# Reading an Interface One Substitution at a Time: A Nanobody on a Recombinase Catalytic Domain

The target is a resolvase/invertase-type recombinase catalytic domain-containing protein from Methylobacterium, and the binder is a nanobody. Residues are numbered sequentially along each chain.

Target sequence: MSFIVTARHTARDVSFQRGSMLAALEQALTLVSSGMEGVLIRDSSGRSHTPAEFSRALLDARTGKETARPISRAA

Starting nanobody sequence: QVQLAESGGGLVQPGGSLRLSCSASGGTSLIFFMGWYRQAPGKQRELVASISLVDPGYTNYADSVKGRFTISRDNVEKRVYLEMNNLKPEDTAVYYCNAGAVSADYWGQGTQVTVSS

A model of the two together, with the target as the first chain:
Amino acid sequence: MSFIVTARHTARDVSFQRGSMLAALEQALTLVSSGMEGVLIRDSSGRSHTPAEFSRALLDARTGKETARPISRAA
Amino acid sequence: QVQLAESGGGLVQPGGSLRLSCSASGGTSLIFFMGWYRQAPGKQRELVASISLVDPGYTNYADSVKGRFTISRDNVEKRVYLEMNNLKPEDTAVYYCNAGAVSADYWGQGTQVTVSS
Repeated sequence: MSFIVTARHTARDVSFQRGSMLAALEQALTLVSSGMEGVLIRDSSGRSHTPAEFSRALLDARTGKETARPISRAA
Repeated sequence: QVQLAESGGGLVQPGGSLRLSCSASGGTSLIFFMGWYRQAPGKQRELVASISLVDPGYTNYADSVKGRFTISRDNVEKRVYLEMNNLKPEDTAVYYCNAGAVSADYWGQGTQVTVSS
């Protein structure tokens, strides 16, 4: 699995690659807490998610609830 | 290490109410949800309610408690509450606080809730 975590800072964009949904969420939340804006997580299909959307999908998976906006996990 | 502290359990009559509380401490910056599970004797542990710490309006409830239980969070601290109303004998169980972090799930020690005449 591969996820690209991106954010925008004043004069530059940053990008990180992570190999799991939990690692991607961790990076995304770290960027938010450091004051970065526009934090997005791009899944393997190229679809972008906000940290809130991403976290809802993870919570749904842990509780057995089906989500309307699944995150692509293709290897 | 995350440590969870639970309180608020006890003995109550059917139709009564209780409020459970759980606080997280010790390296809590990466917790993204908290919630409550319960386990009655001879049964599997089951979800009662959960709330996102990333999106506080996003909650999940077991069907058996919808409309009777409400999970909420403190705006300032990593603390959650479970308001339990119209309690029934089948709600009798040990209630466990749960917190989901990237590294692991964490569990409280459990607090007993007994609903009996």

The structures and binding effects described here are all computed, and none should be taken as a laboratory result.

## Val54, Tyr58 and the tip of CDR3

Against the working design, which at this point is the starting nanobody, the V54I/G100I/A101R variant is predicted to lose on affinity. In the working design, the binder's Val54 in CDR2 sits against target residues Leu29 and Ser55. In CDR3, Gly100 has no lasting contact and Ala101 only brushes the target's Arg62. The model gives no dependable placement for the three new side chains, so the contacts cannot explain the loss. The working design is unchanged.

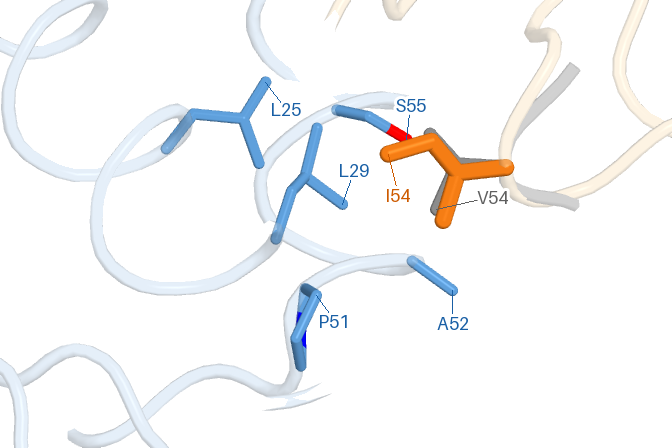
Close-up of V54I, with the old side chain in gray, the new one in orange and target residues, including Leu29, Pro51 and Ser55, in blue. Only one of the repeated predictions is pictured each time, with dashes for its possible hydrogen bonds; the text follows the consensus of the predictions, so the two can differ.

The predicted effect on affinity of Y58W/V102L is detrimental. Tyr58 of the binder, in CDR2, lies over the target's Arg56, Leu59 and Asp60 and hydrogen-bonds to Asp60, while Val102 in CDR3 rests on Leu22 and Glu26. Both replacements are bulkier, but neither is placed reliably, so it stays open which one does the harm, and how. Neither is kept.

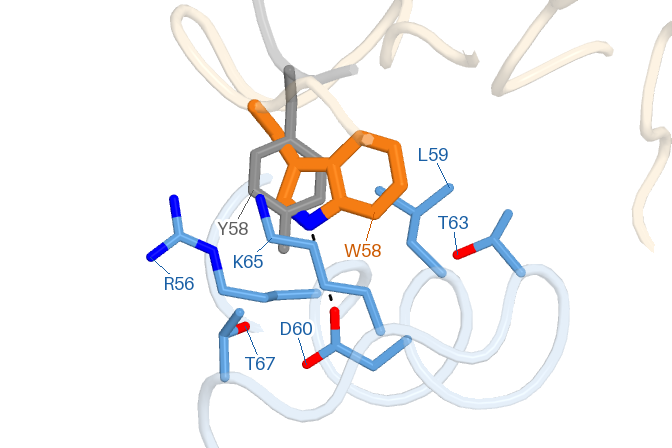
Close-up of Y58W, with target residues Arg56, Leu59 and Asp60 among those drawn.

As a variant of the working design, S52W/Y58Q/A101W is expected to be a weaker binder of the target. Ser52 and Ala101 are small residues with only glancing contacts, Ser52 near the target's Ser55 and Leu59, and Ala101 near Arg62. Tyr58 has the broader contacts already described. No trustworthy pose emerges for the new side chains. Two large tryptophans in place of small residues may simply crowd the interface, though this remains an inference. The starting nanobody is still the working design.

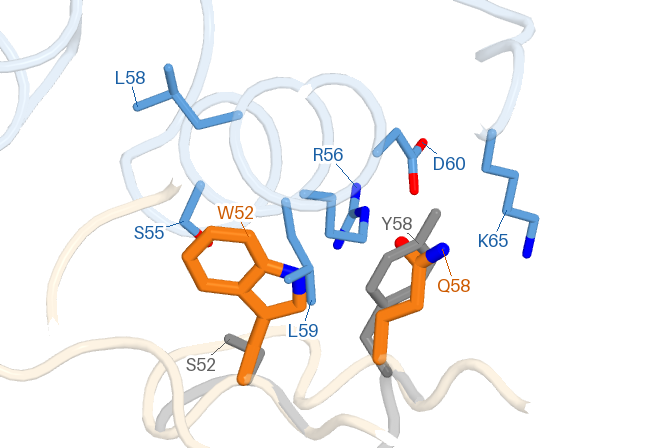
Close-up of Y58Q and S52W, the variant laid onto the earlier design's pose, with target residues Ser55, Arg56, Leu59 and Asp60 among those drawn.

## Glu26, Leu22 and the CDR1 and CDR3 side chains around them

It seems that the L30R/G100I variant binds the target far more strongly than the working design, as the model ranks it. Leu30 of the binder, in CDR1, had set a greasy side chain against the target's acidic Glu26. Arg30 forms a salt bridge with Glu26 and also covers Leu29. Ile100 fills a position where glycine offered no side chain, and packs on Leu22 and Arg62. Matching charge at 30 and added hydrophobic surface at 100 probably both help, but the two changes arrive together and cannot be ranked. A few contacts made by Val54, Asp55 and Val102 are lost along the way. Both substitutions are carried forward.

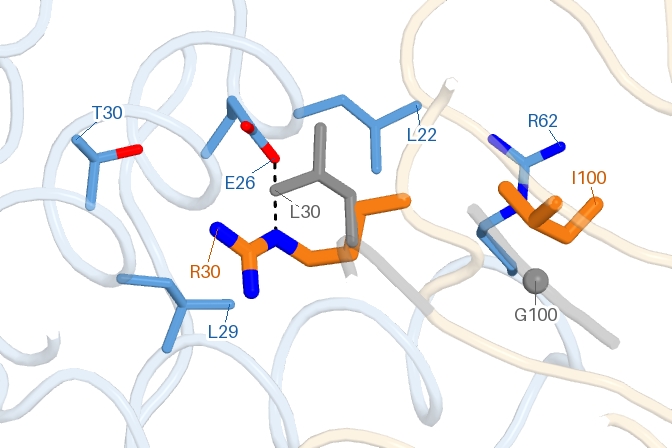
Close-up of L30R and G100I, with target residues Leu22, Glu26, Leu29 and Arg62 among those drawn.

The complex between the target and the A101R/V102L variant is predicted to bind much less tightly than the working design. Ala101 grazes Leu22 of the target, whereas Arg101 finds no lasting partner. Val102 packs on Leu22, whereas Leu102 moves to Glu26. Arg30 no longer packs on Glu26, although Val54 and Asp55 regain contacts with Ser55 and Ala52. These modest shifts do not account for so large a drop, and the pair does not show which change is to blame. Position 101 returns to alanine and 102 to valine.

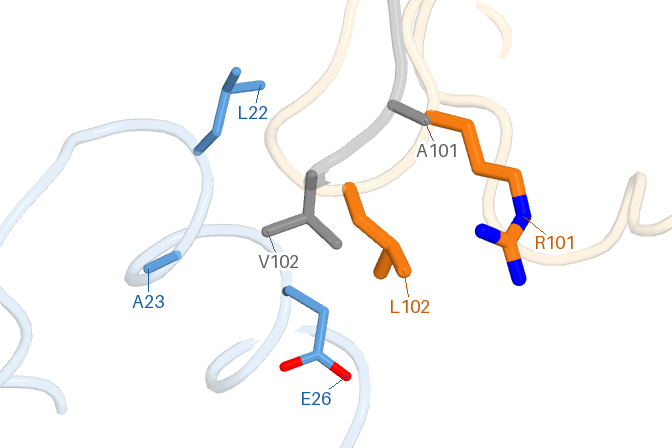
Close-up of V102L and A101R, with target residues Leu22, Ala23 and Glu26 drawn.

## Ser55 and the edges of CDR3

Against the working design, the S52N variant is predicted to win on affinity. Ser52 of the binder barely reached the target's Leu59. Asn52 is longer, still polar, and hydrogen-bonds to the target's Ser55, while neighboring Val54 packs on Ser55 again. Because this is a single substitution, the predicted gain belongs to it, and the new polar contact is the likely reason. Asn52 joins the working design.

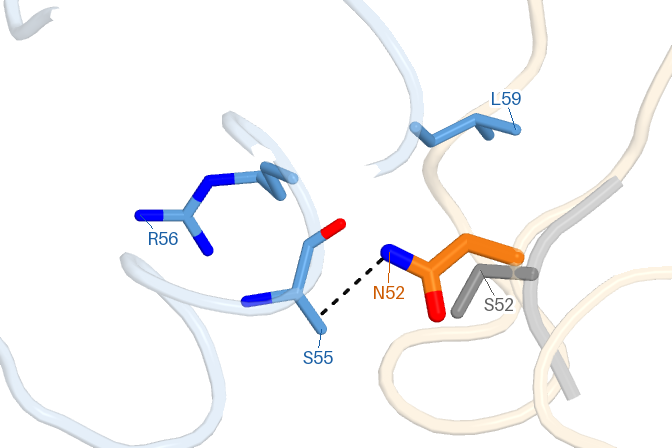
Close-up of S52N, with target residues Ser55, Arg56 and Leu59 drawn.

The predicted effect on affinity of T28S/A101R/A104G is beneficial. The contacts say little about why. Position 28, in CDR1, has no steady contact before or after. Arg101 grazes Leu22 of the target just as Ala101 did, Gly104 now touches the same leucine lightly, and Val102 gives up its packing there. The gain therefore has no clear structural explanation and cannot be assigned to any one change. All three are carried forward.

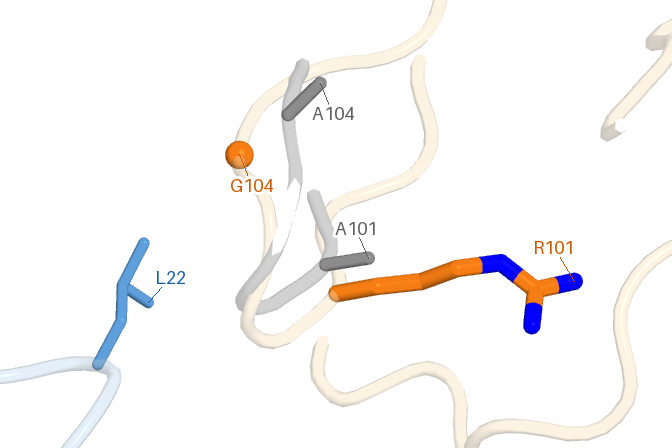
Close-up of A101R and A104G, with target residue Leu22 drawn.

## The two phenylalanines of CDR1

As a variant of the working design, F33R/N52Y/D55G is expected to be a far weaker binder of the target. Phe33 of the binder covers the target's Ser55, Leu58, Leu59 and Arg62. Asn52 hydrogen-bonds to Ser55, and Asp55 pairs with Arg56 in a salt bridge while also packing on Ala52. The new side chains have no reliable pose. A likely contributor is charge: Arg33 brings a positive group toward Arg62, and Gly55 removes the acid that answered Arg56. None of the three is kept.

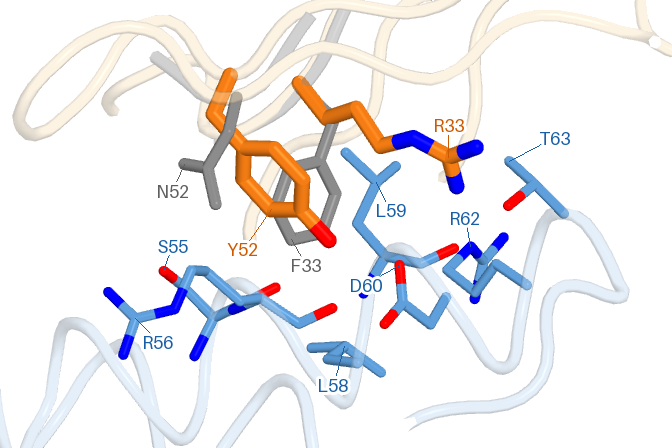
Close-up of F33R and N52Y, the variant laid onto the earlier design's pose, with target residues Ser55, Leu58, Leu59 and Arg62 among those drawn.

It seems, from the model, that the R30Y/F32G/T59S variant binds the target far less strongly than the working design. Arg30 holds Glu26 by a salt bridge, and Phe32 of the binder lies across Leu22, Leu25, Glu26 and Leu29. Thr59 has no steady contact. Although the variant's pose is uncertain, glycine has no side chain to cover those leucines and tyrosine cannot replace arginine's charge, which may explain much of the loss. The working design stands.

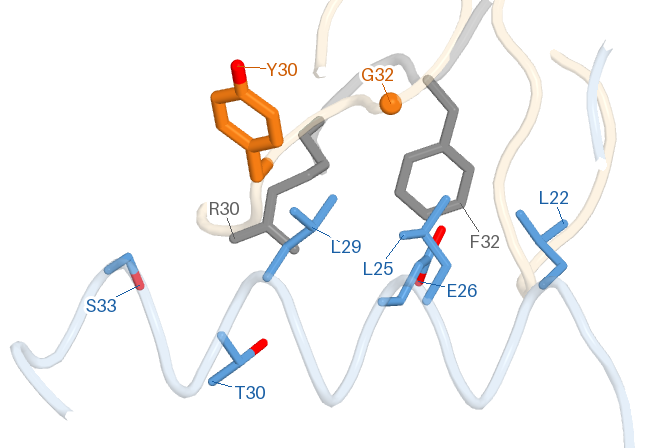
Close-up of R30Y and F32G, with target residues Leu22, Leu25, Glu26 and Leu29 among those drawn.

The complex between the target and the F32L/F33E/V102T variant is predicted to bind much less tightly than the working design. Leu32 keeps only Leu25 of the four target residues Phe32 covered, and Glu33 keeps only Leu59. Thr102 adds a hydrogen bond to Glu26, and Arg30 one to Ser33, but Ile100 loses Leu22. The new polar contacts apparently do not repay the hydrophobic cover given up. The substitutions are dropped.

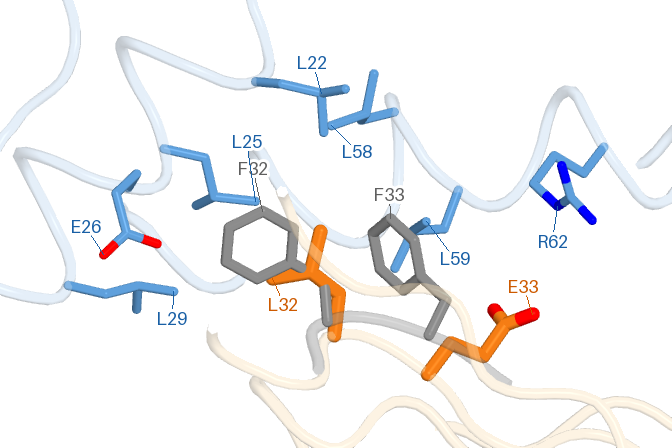
Close-up of F32L and F33E, with target residues Leu22, Leu25, Leu58 and Leu59 among those drawn.

## Positions 101 and 104 in CDR3

Against the working design, the R101Y variant is predicted to tie on affinity. Arginine and tyrosine differ greatly in charge and shape, yet each only grazes the target's Leu22. With so little contact in either case, the identity of this side chain probably matters little here. Arg101 stays.

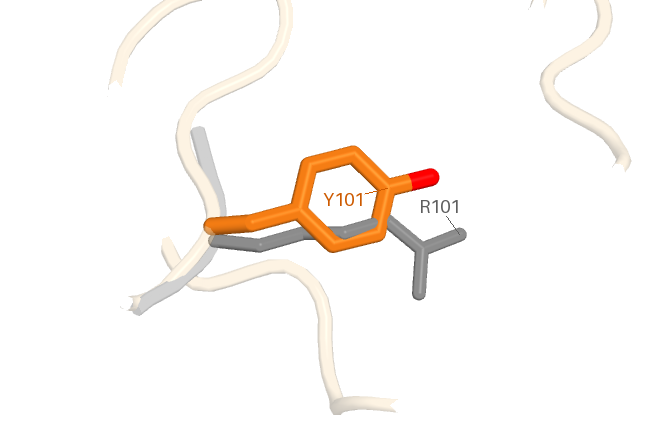
Close-up of R101Y, where no target residue lies close enough to be drawn.

The predicted effect on affinity of G104T is detrimental. Gly104 touches Leu22 lightly, and Thr104 has no steady contact. Elsewhere, Val102 gains packing on Leu22 while Asn60 of the binder loses its packing on the target's Lys65. The larger side chain may fit less well, but the contact changes are too small to settle the matter. Gly104 stays.

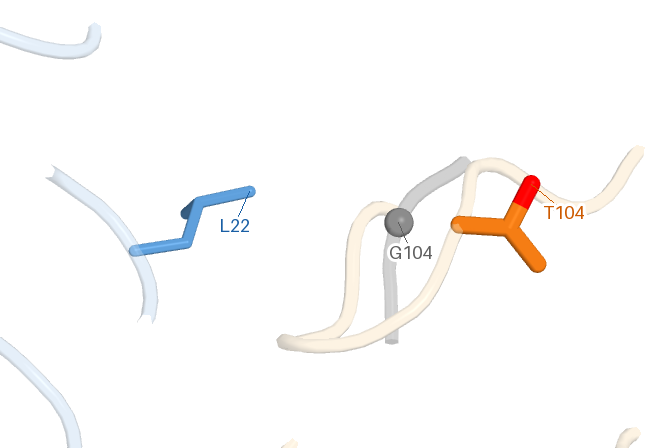
Close-up of G104T, with target residue Leu22 drawn.

## Positions 30 and 33 in CDR1

As a variant of the working design, R30H/F33V is expected to be a far weaker binder of the target. His30 is not short of contacts: its side chain hydrogen-bonds to Glu26 and Ser33, its backbone also bonds to Glu26, and it packs on Glu26, Leu29 and Thr30. The salt bridge, however, is gone. Val33 keeps only Leu59 from the broad patch under Phe33, Asn60 loses hydrogen bonds to Asp60 and Thr63, and Ile100 loses Leu22. Valine's smaller surface is a plausible part of the cause. Arg30 and Phe33 remain.

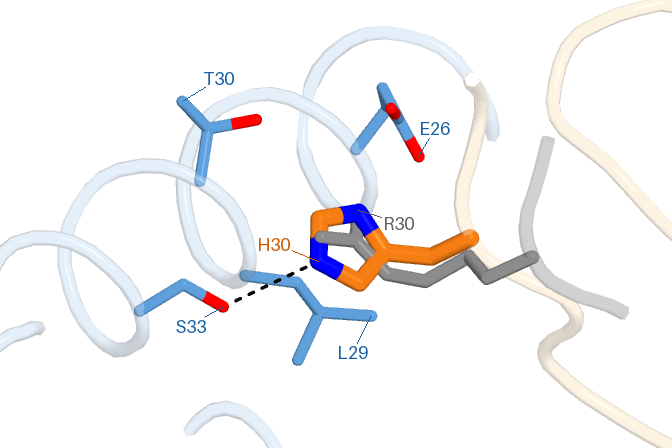
Close-up of R30H, with target residues Glu26, Leu29, Thr30 and Ser33 drawn.

## CDR2 facing Arg56

It seems, on the computed ranking, that the N52E variant binds the target less strongly than the working design. Glu52 keeps the hydrogen bond to Ser55 and adds one to the backbone of Arg56. Meanwhile Asp55 of the binder loses its packing on Ala52 and Arg56, and Val54 loses Ser55. A second acid near Asp55 may disturb that neighbor's hold, which would outweigh the added bond. Asn52 stays.

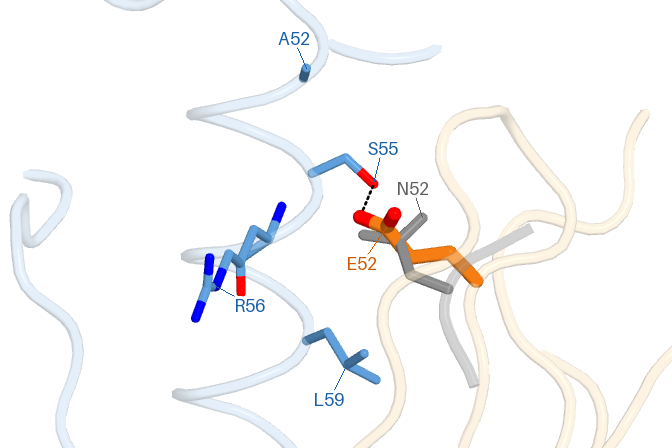
Close-up of N52E, with target residues Ala52, Ser55, Arg56 and Leu59 drawn.

The complex between the target and the N52E/Y58E variant is predicted to bind much less tightly than the working design. Glu52 behaves as it did alone. Glu58 forms a salt bridge with Arg56, but the contacts Tyr58 made with Leu59 and Asp60 disappear. The loss is larger than for N52E by itself, which points to a further cost from Glu58, perhaps because its negative charge lies near Asp60. Neither change is kept.

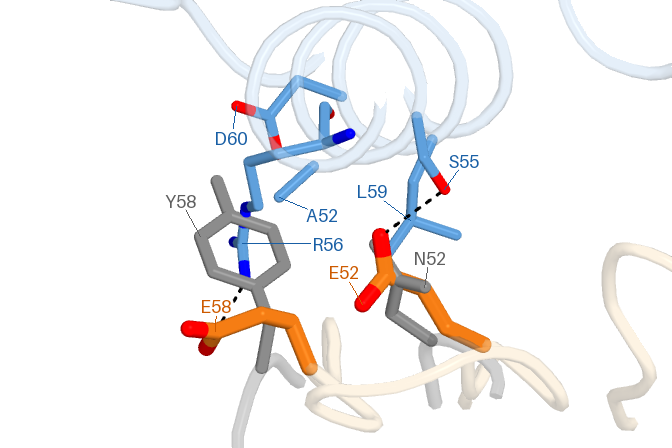
Close-up of Y58E and N52E, with target residues Ser55, Arg56, Leu59 and Asp60 among those drawn.

Against the working design, the S50G/N52R/Y58G variant is predicted to lose on affinity. Ser50 gives up faint contacts with Leu59 and Thr63, and Gly58 leaves nothing where Tyr58 had packed. Arg52 lies on Arg56 and Leu59 but loses the hydrogen bond to Ser55. Two positive charges close together are a likely penalty, though the three changes cannot be separated. The working design is unchanged.

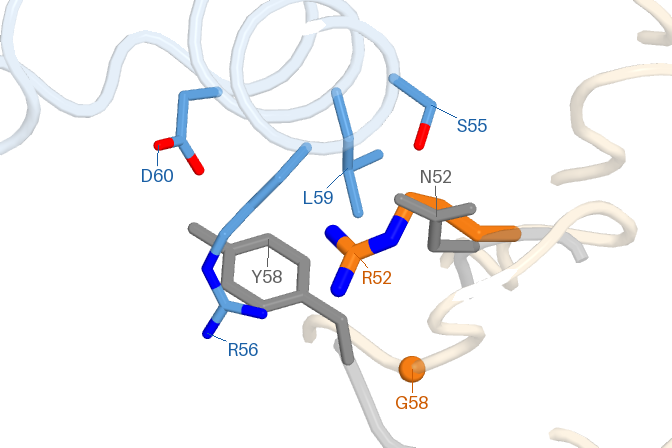
Close-up of N52R and Y58G, with target residues Ser55, Arg56, Leu59 and Asp60 drawn.

## CDR1 with position 100, then position 58

The predicted effect on affinity of R30L/F32L/I100F is detrimental. Leu30 still packs on Leu29 but cannot pair with Glu26, and Leu32 keeps only Leu25. Phe100 holds the same partners as Ile100, Leu22 and Arg62. The lost charge pair and the thinner cover from position 32 are the likelier causes, though no single change is isolated. All three revert.

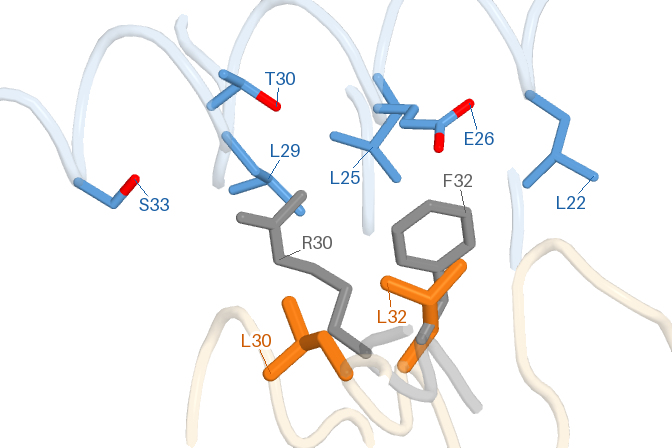
Close-up of F32L and R30L, with target residues Leu22, Leu25, Glu26 and Leu29 among those drawn.

As a variant of the working design, Y58N is expected to be an equally effective binder of the target. Asn58 packs only on Arg56, without tyrosine's contacts to Leu59 and Asp60. Those contacts therefore seem to add little to the predicted affinity. Tyr58 stays.

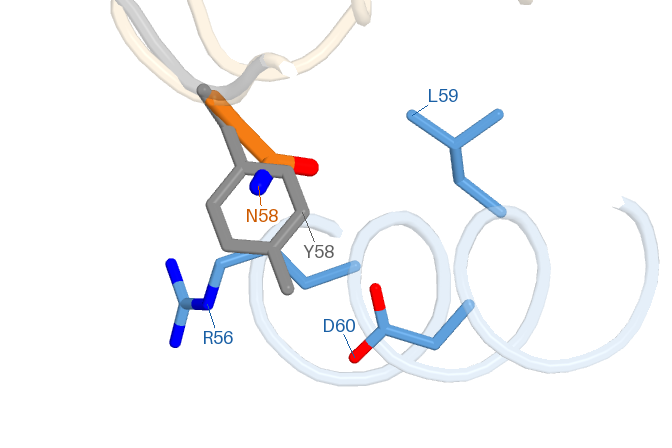
Close-up of Y58N, with target residues Arg56, Leu59 and Asp60 drawn.

## The best design

The best design overall is the T28S/A101R/A104G variant, built on L30R/G100I and S52N. It is predicted to bind far more strongly than the starting nanobody.

Final nanobody sequence: QVQLAESGGGLVQPGGSLRLSCSASGGSSRIFFMGWYRQAPGKQRELVASINLVDPGYTNYADSVKGRFTISRDNVEKRVYLEMNNLKPEDTAVYYCNAIRVSGDYWGQGTQVTVSS

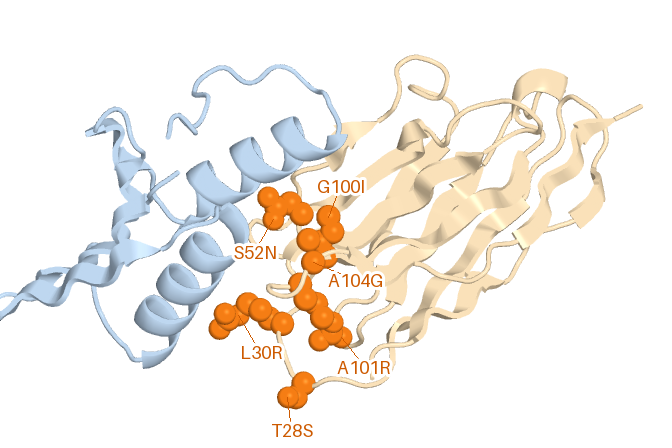
The whole final complex, target in pale blue and binder in pale orange, with the side chains that differ from the start shown as orange spheres.

## What this target wants from a binder

The predictions favor a binder that covers the target's leucines with hydrophobic side chains and answers its charges with opposite ones. In CDR1, they favor arginine at 30, facing Glu26, and phenylalanine at 32 and 33, over Leu22, Leu25, Leu29, Leu58 and Leu59. Every replacement of these three made to the improved design came in a weaker variant, though always alongside other changes. Isoleucine at 100 adds cover on Leu22, but its benefit was never separated from that of Arg30.

In CDR2, position 52 favors a mid-sized, neutral, polar side chain. Asparagine helps on its own and glutamate hurts on its own, while tryptophan, tyrosine and arginine appear only in weaker combinations. Asp55 suits Arg56, and Asp105 likewise pairs with Arg62, though the latter was never varied. Position 58 tolerates asparagine, but an acid there looks unwise.

In CDR3, position 101 accepts arginine or tyrosine equally, glycine at 104 is preferred to threonine, and valine at 102 is the cautious choice, since its replacements were only tried in company. The main things to avoid are positive charge near Arg56 or Arg62, extra acids in CDR2, and small side chains where the phenylalanines sit. New hydrogen bonds alone are a poor guide: several weaker variants gained them.